How does a small protein hold on to a site made of a strand edge, a few loops and the side of a helix? The strand offers backbone hydrogen bonds, while the surface around it mixes greasy and polar groups that need well-fitted partners. This site belongs to a PaaI family thioesterase from Candidatus Thiosymbion oneisti, and the binder is a 65-residue minibinder. All structures and effects described here come from computer prediction, not measurement.

Target sequence: MSGEHSALSPIARCLRPPPPDAGVVVGGIYRYGDGVRADFLAPHEYQGHPGIVHGGVSAMLLDEVMGYAVVANQATHAITQRLRITYISPVPTGENHYLQAQLESFEGDFGVVLGNIFNQEGELLVTATGLFRLENDIAANFALRDSQTGIQPTPESRD

Starting binder: MSLWQFIAKLIRLAEELLKTGLSKEEQVEKLKEAVREWAKEGNEEEASKVRVYSEGNAIIIQISQ

A model of the two together, with the target as the first chain:
Amino acid sequence: MSGEHSALSPIARCLRPPPPDAGVVVGGIYRYGDGVRADFLAPHEYQGHPGIVHGGVSAMLLDEVMGYAVVANQATHAITQRLRITYISPVPTGENHYLQAQLESFEGDFGVVLGNIFNQEGELLVTATGLFRLENDIAANFALRDSQTGIQPTPESRD
Amino acid sequence: MSLWQFIAKLIRLAEELLKTGLSKEEQVEKLKEAVREWAKEGNEEEASKVRVYSEGNAIIIQISQ
């Protein structure tokens, strides 16, 4: 969620206006069910293969919305530590889509987040899981404690 | 407090305001008051990046450069 110009940000250029009953909307992202949602249409200049949204653009959209799933549930910034994306089917440019993300659990100082891109028929096109490192005044200096080689951080508690 | 820490608090305030009987105009004004108070705490530049308005029944928080 950097301080990019909204008119110049690739993410901002893809995001569609939220529905009128969205409640609280931040940068086009709003609460939906137990998670968050954004509606998007990627313009043709963001294609990779002709007519298909570049996989990197899908990744940027997923990263932004999944990060917001953490922000919406916590009073803190979330830093992407790991993002695993499975591209199931092409995402056409010039068509409306929606992205849903949900904070599933915490493992230590990480939020575990799921994110999905759907077409308007509700078909799953792209799925992702991610670890988002929590960063706040109360979360302490876990970066100083977690300097390890080849070993994943040990969870401090369960949700 | 950082911009994103403030935004997280602003979201929670907005969500609580949605549960009140206040009009959207009143809800927006209370959120704008929160932004102004944060600005006065030495955060004028960052606070200037935050716009709050309503669109239909939605409360919009927009962050710009």

At the start, the binder's second strand pairs with the target's backbone at Gly23, Val25 and Gly27. Its first helix lies against the target's Val24, Val26, Tyr68, Ala75 and His77, and binder Glu15 forms a salt bridge with target Arg31. Each variant makes one substitution in the template, meaning the best design so far.

## Glutamine at 12

Binder Arg12, in the first helix, only grazes target Asn73, Gln74 and Ala75. What does R12Q do?

Result: The variant is predicted to bind far worse, with no reliable placement on the target. Such faint original contacts do not explain the loss.

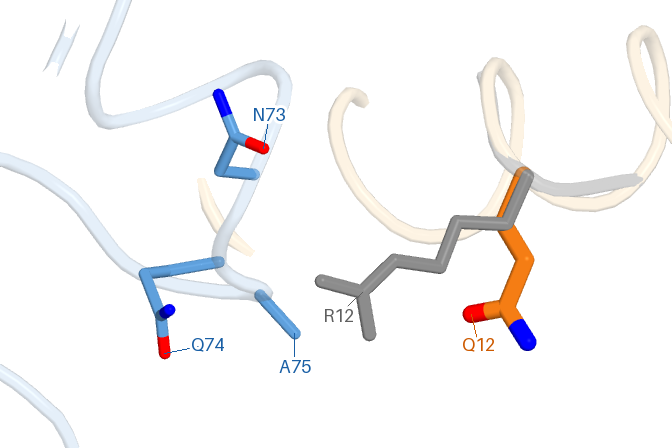
R12Q, laid onto the template's pose near target Asn73, Gln74 and Ala75, with the old side chain gray, the new one orange and target residues blue. Each close-up shows one of several predicted models, with close polar atoms joined by dashes; the text counts only contacts that most of the models share.

## Valine at 4

Trp4, early in the same helix, rests against target His77. How does the smaller side chain of W4V fare?

Result: Predicted binding is worse. Valine reaches target Val71 as well as His77, and binder Gln65 picks up target Ser9, but a flat ring may suit His77 better than a short, branched group.

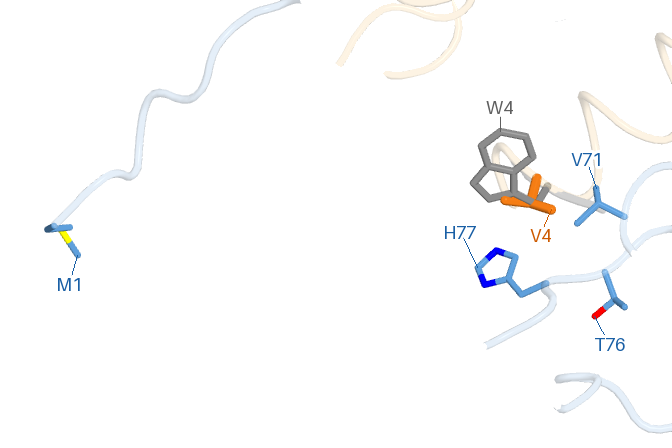
W4V with target Met1, Val71, Thr76 and His77.

## Leucine at 65

Gln65, the binder's last residue, has no lasting contact with the target. Does Q65L matter?

Result: It is predicted to bind far worse, and no dependable pose emerges. The contacts offer no explanation.

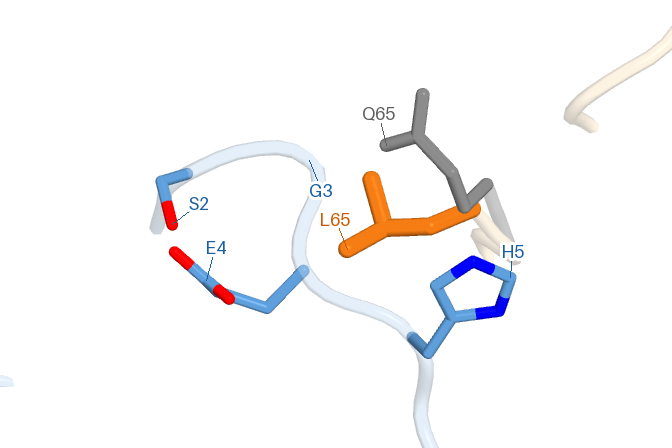
Q65L, laid onto the template's pose near target Ser2, Gly3, Glu4 and His5.

## Alanine at 12

R12A trims Arg12, with its light touch on target Asn73, Gln74 and Ala75, to a methyl group. What follows?

Result: Like glutamine, alanine is predicted to bind far worse and leaves the pose uncertain, again for unclear reasons.

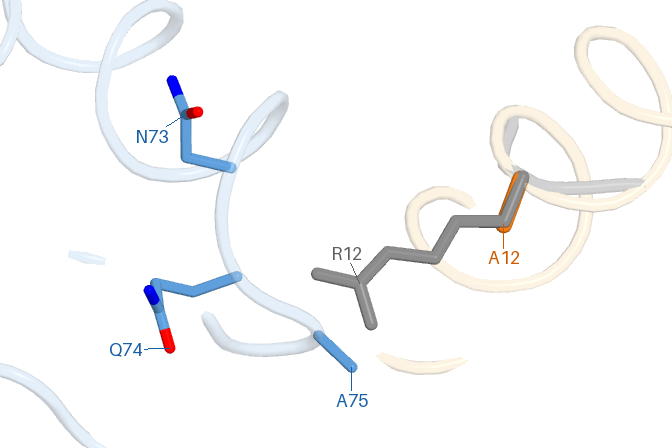
R12A, laid onto the template's pose near target Asn73, Gln74 and Ala75.

## Valine at 57

Asn57, in the loop before the binder's second strand, makes a backbone hydrogen bond with target Pro20. What happens with N57V?

Result: Modelled binding is far worse, without a convincing pose. Valine branches close to the backbone and may restrict the shape this loop needs.

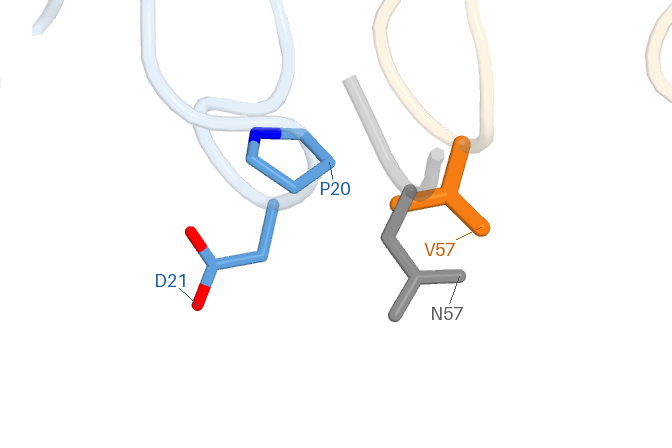
N57V with target Pro20 and Asp21.

## Phenylalanine at 60

Ile60, on the second strand, leans on target Val25. What does an aromatic ring do there, in I60F?

Result: This variant is predicted to bind better and becomes the template. Phe60 keeps Val25 and also reaches target Pro18. Aromatic rings stack well against proline, which probably accounts for the gain.

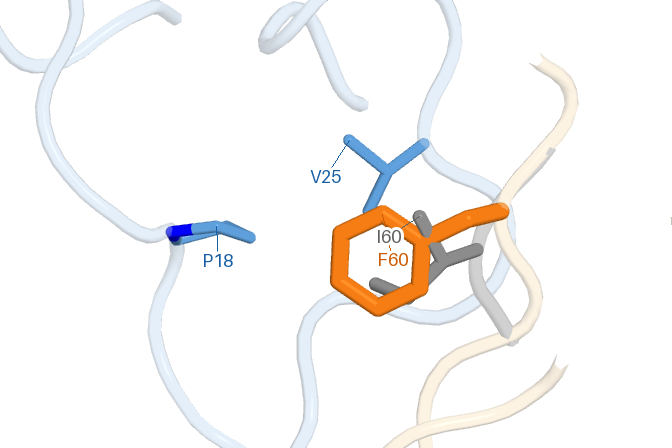
I60F with target Pro18 and Val25.

## Phenylalanine at 59

Next door, Ile59 hydrogen-bonds through its backbone to target Gly23 and Val25. How does I59F compare?

Result: The prediction is for worse binding. The hydrogen bonds survive and the ring meets target Val24, but binder Leu18 loses its contact with that valine. The ring may crowd it out.

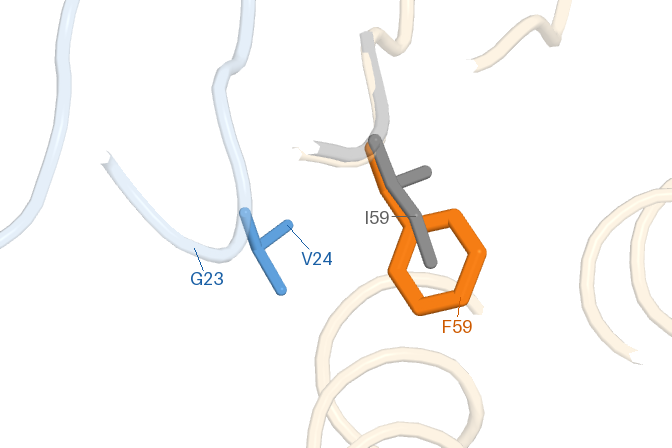
I59F with target Gly23 and Val24.

## Tyrosine at 18

Leu18, late in the first helix, covers target Gly23 and Val24. What changes with L18Y?

Result: Predicted binding is about the same, so leucine stays. Tyrosine keeps only Gly23, which suggests that the lost Val24 contact is not the whole story behind I59F.

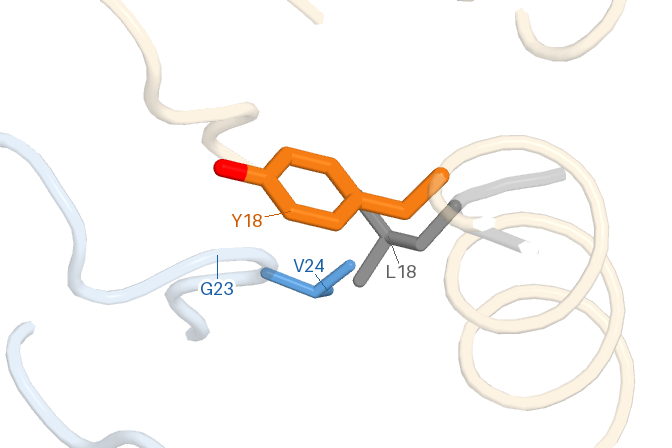
L18Y with target Gly23 and Val24.

## Proline at 12

In the current template, Arg12 lies against target Ala75. What is the effect of R12P?

Result: It is predicted to bind better, and Pro12 is carried forward. Proline makes no consistent target contact in this model, so contacts cannot explain the gain. It usually disturbs a helix and might adjust how this one sits. Glutamine and alanine were tried before Phe60 arrived, so the three are not directly comparable.

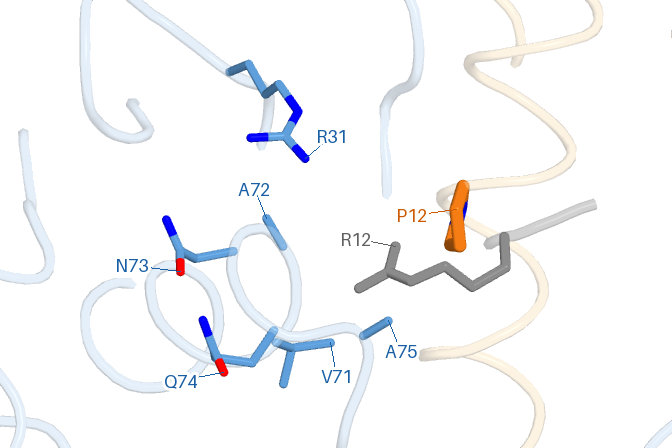
R12P with target Arg31, Val71, Ala72, Asn73, Gln74 and Ala75.

## Histidine at 4

Trp4 still rests on target His77. What about the smaller, more polar ring of W4H?

Result: Better binding is predicted, and His4 joins the template. It keeps the His77 contact, while binder Lys9 gains a hydrogen bond to the backbone of target Ala75. A compact ring may let the helix settle while preserving the flat face that valine lacks.

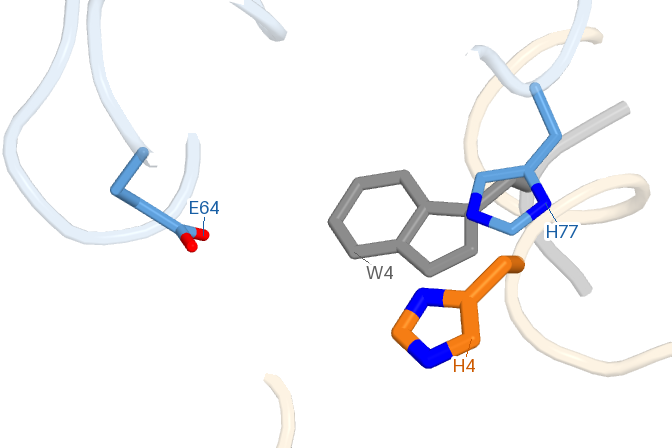
W4H with target Glu64 and His77.

## Glutamine at 57

N57Q lengthens Asn57, whose backbone bonds to target Pro20, by one carbon. Does the loop notice?

Result: Predicted binding hardly moves, and asparagine stays. Gln57 merely brushes target Pro20 and Gly23, so the hydrogen bond seems dispensable. That fits the idea that valine's trouble lies in its shape or greasiness.

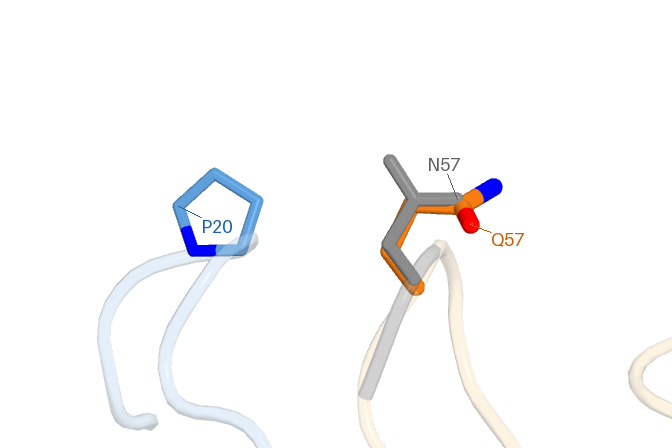
N57Q with target Pro20.

## Proline at 58

Ala58, at the start of the second strand, now just skims target Pro20, Ala22, Gly23 and Val25. What does A58P bring?

Result: The variant is predicted to bind about as well as the template, which is retained. Proline nestles against target Pro20, perhaps too small a contact to matter.

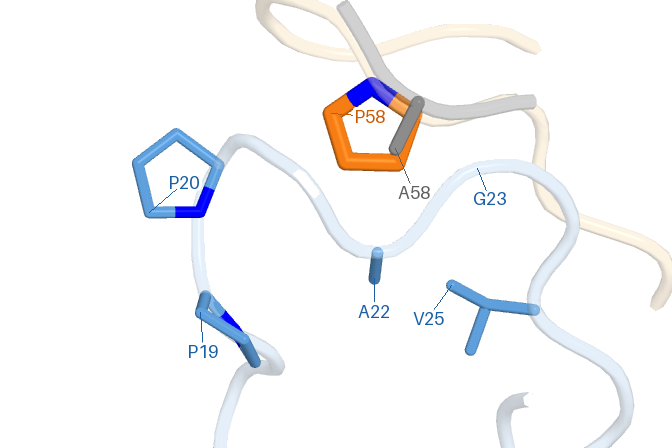
A58P with target Pro19, Pro20, Ala22, Gly23 and Val25.

## Isoleucine at 60

Phe60 spans target Pro18 and Val25. With Pro12 and His4 in place, what does the reversal F60I do?

Result: Far worse binding is predicted. The binder shifts, and Ile60 lands on target Ala143. Binder Gln5 loses its hold on target Thr76 and His77, and Lys9 its bond to Ala75. The ring appears to anchor the whole pose.

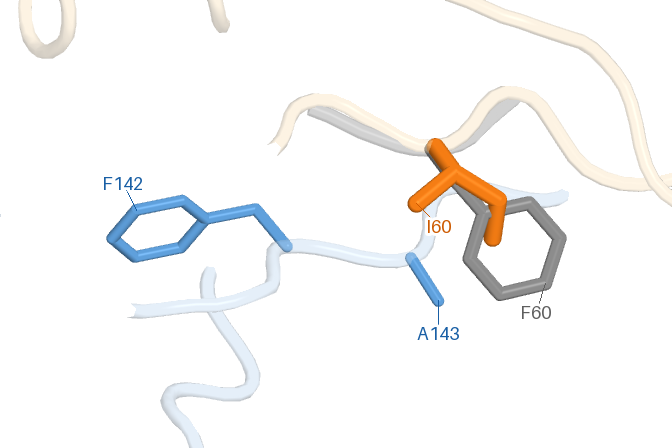
F60I, with the old binder laid onto the new pose, near target Phe142 and Ala143.

## Phenylalanine at 8

Ala8, in the first helix, now sits against target Thr76. How does the bulkier A8F fare?

Result: It is predicted to bind far worse. The ring touches target Val71, Thr76 and His77, but binder Gln5 loses its hydrogen bonds to Thr76 and the His77 backbone. The extra bulk probably pushes it away.

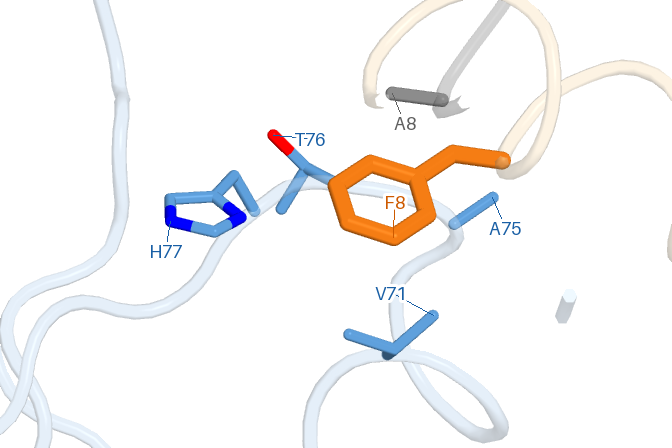
A8F with target Val71, Ala75, Thr76 and His77.

## Glutamate at 8

What if Ala8, beside target Thr76, takes a flexible, charged side chain through A8E?

Result: Here too, predicted binding is far worse. Glutamate contacts target Val71, Ala75, Thr76 and His77 and bonds to the His77 backbone, yet binder Gln5 loses the same interactions. Two such different side chains behaving alike points to size as the problem.

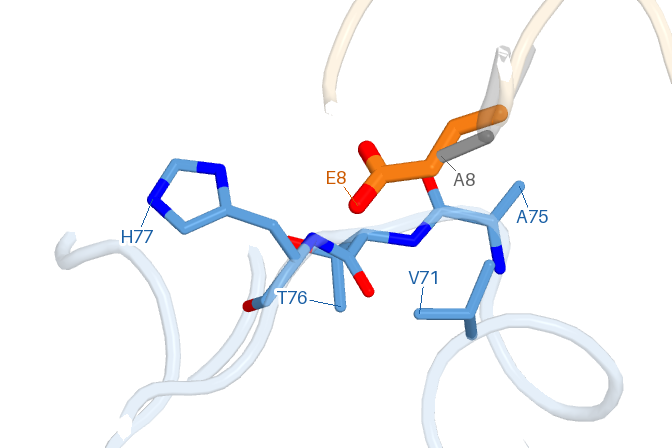
A8E with target Val71, Ala75, Thr76 and His77.

## Leucine at 59

I59L swaps Ile59, backbone partner of target Gly23 and Val25, for its isomer. Does the branching matter?

Result: There is no real change in predicted binding, so isoleucine remains. Both hydrogen bonds persist, and binder Gln5 adds a contact with target His77. Leucine apparently fits where phenylalanine is too large.

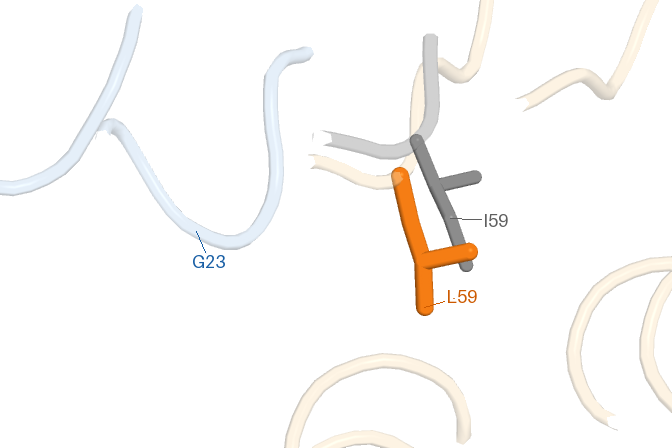
I59L with target Gly23.

## Tyrosine at 60

F60Y adds a hydroxyl to Phe60, the ring lying on target Pro18 and Val25. What difference does it make?

Result: The two are predicted to bind about equally, and phenylalanine is kept. Tyrosine touches the same residues, suggesting that the ring does the work.

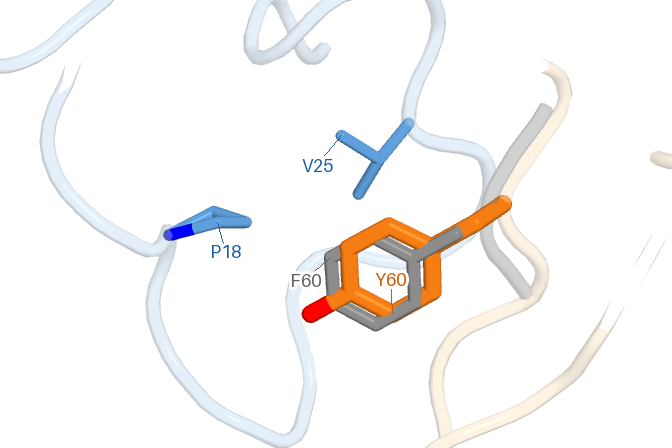
F60Y with target Pro18 and Val25.

## What the target wants

The best design carries W4H, R12P and I60F, and is predicted to bind far better than the start, with a confidently modelled interface.

Final binder: MSLHQFIAKLIPLAEELLKTGLSKEEQVEKLKEAVREWAKEGNEEEASKVRVYSEGNAIFIQISQ

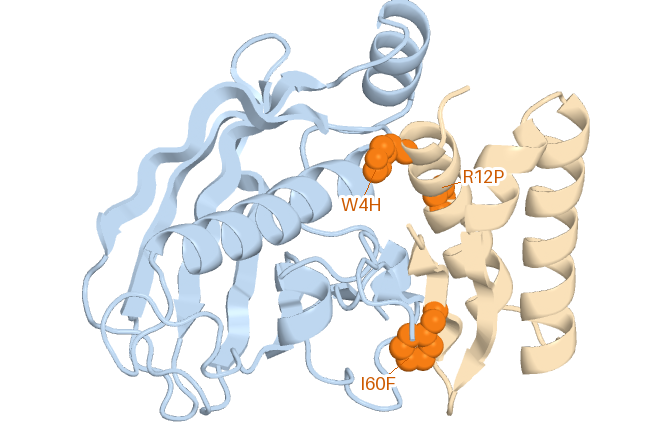
The final complex, with the target pale blue, the binder pale orange and side chains that differ from the start as orange spheres.

The predictions favor a binder strand whose backbone, at positions 59 and 61, pairs with target Gly23, Val25 and Gly27. Position 60 needs an aromatic ring, phenylalanine or tyrosine, across target Pro18 and Val25, while 59 prefers isoleucine or leucine.

On the helix, they favor a compact ring at 4 against target His77 and a small residue at 8, leaving room for binder Gln5 and Lys9 to hydrogen-bond with the target's Ala75 to His77 loop. Proline is favored at 12, and touches target Ala75 in the final model, though its benefit is unexplained. Binder Ile11, Ala14 and Leu18 cover the target's greasy Val24, Val26 and Tyr68, and Glu15 pairs with target Arg31; of these binder positions, only 18 was varied.

The predictions warn against large side chains at 8, phenylalanine at 59, isoleucine at 60 and valine at 4. In the starting design, they also disfavor valine at 57, glutamine or alanine at 12 and leucine at 65.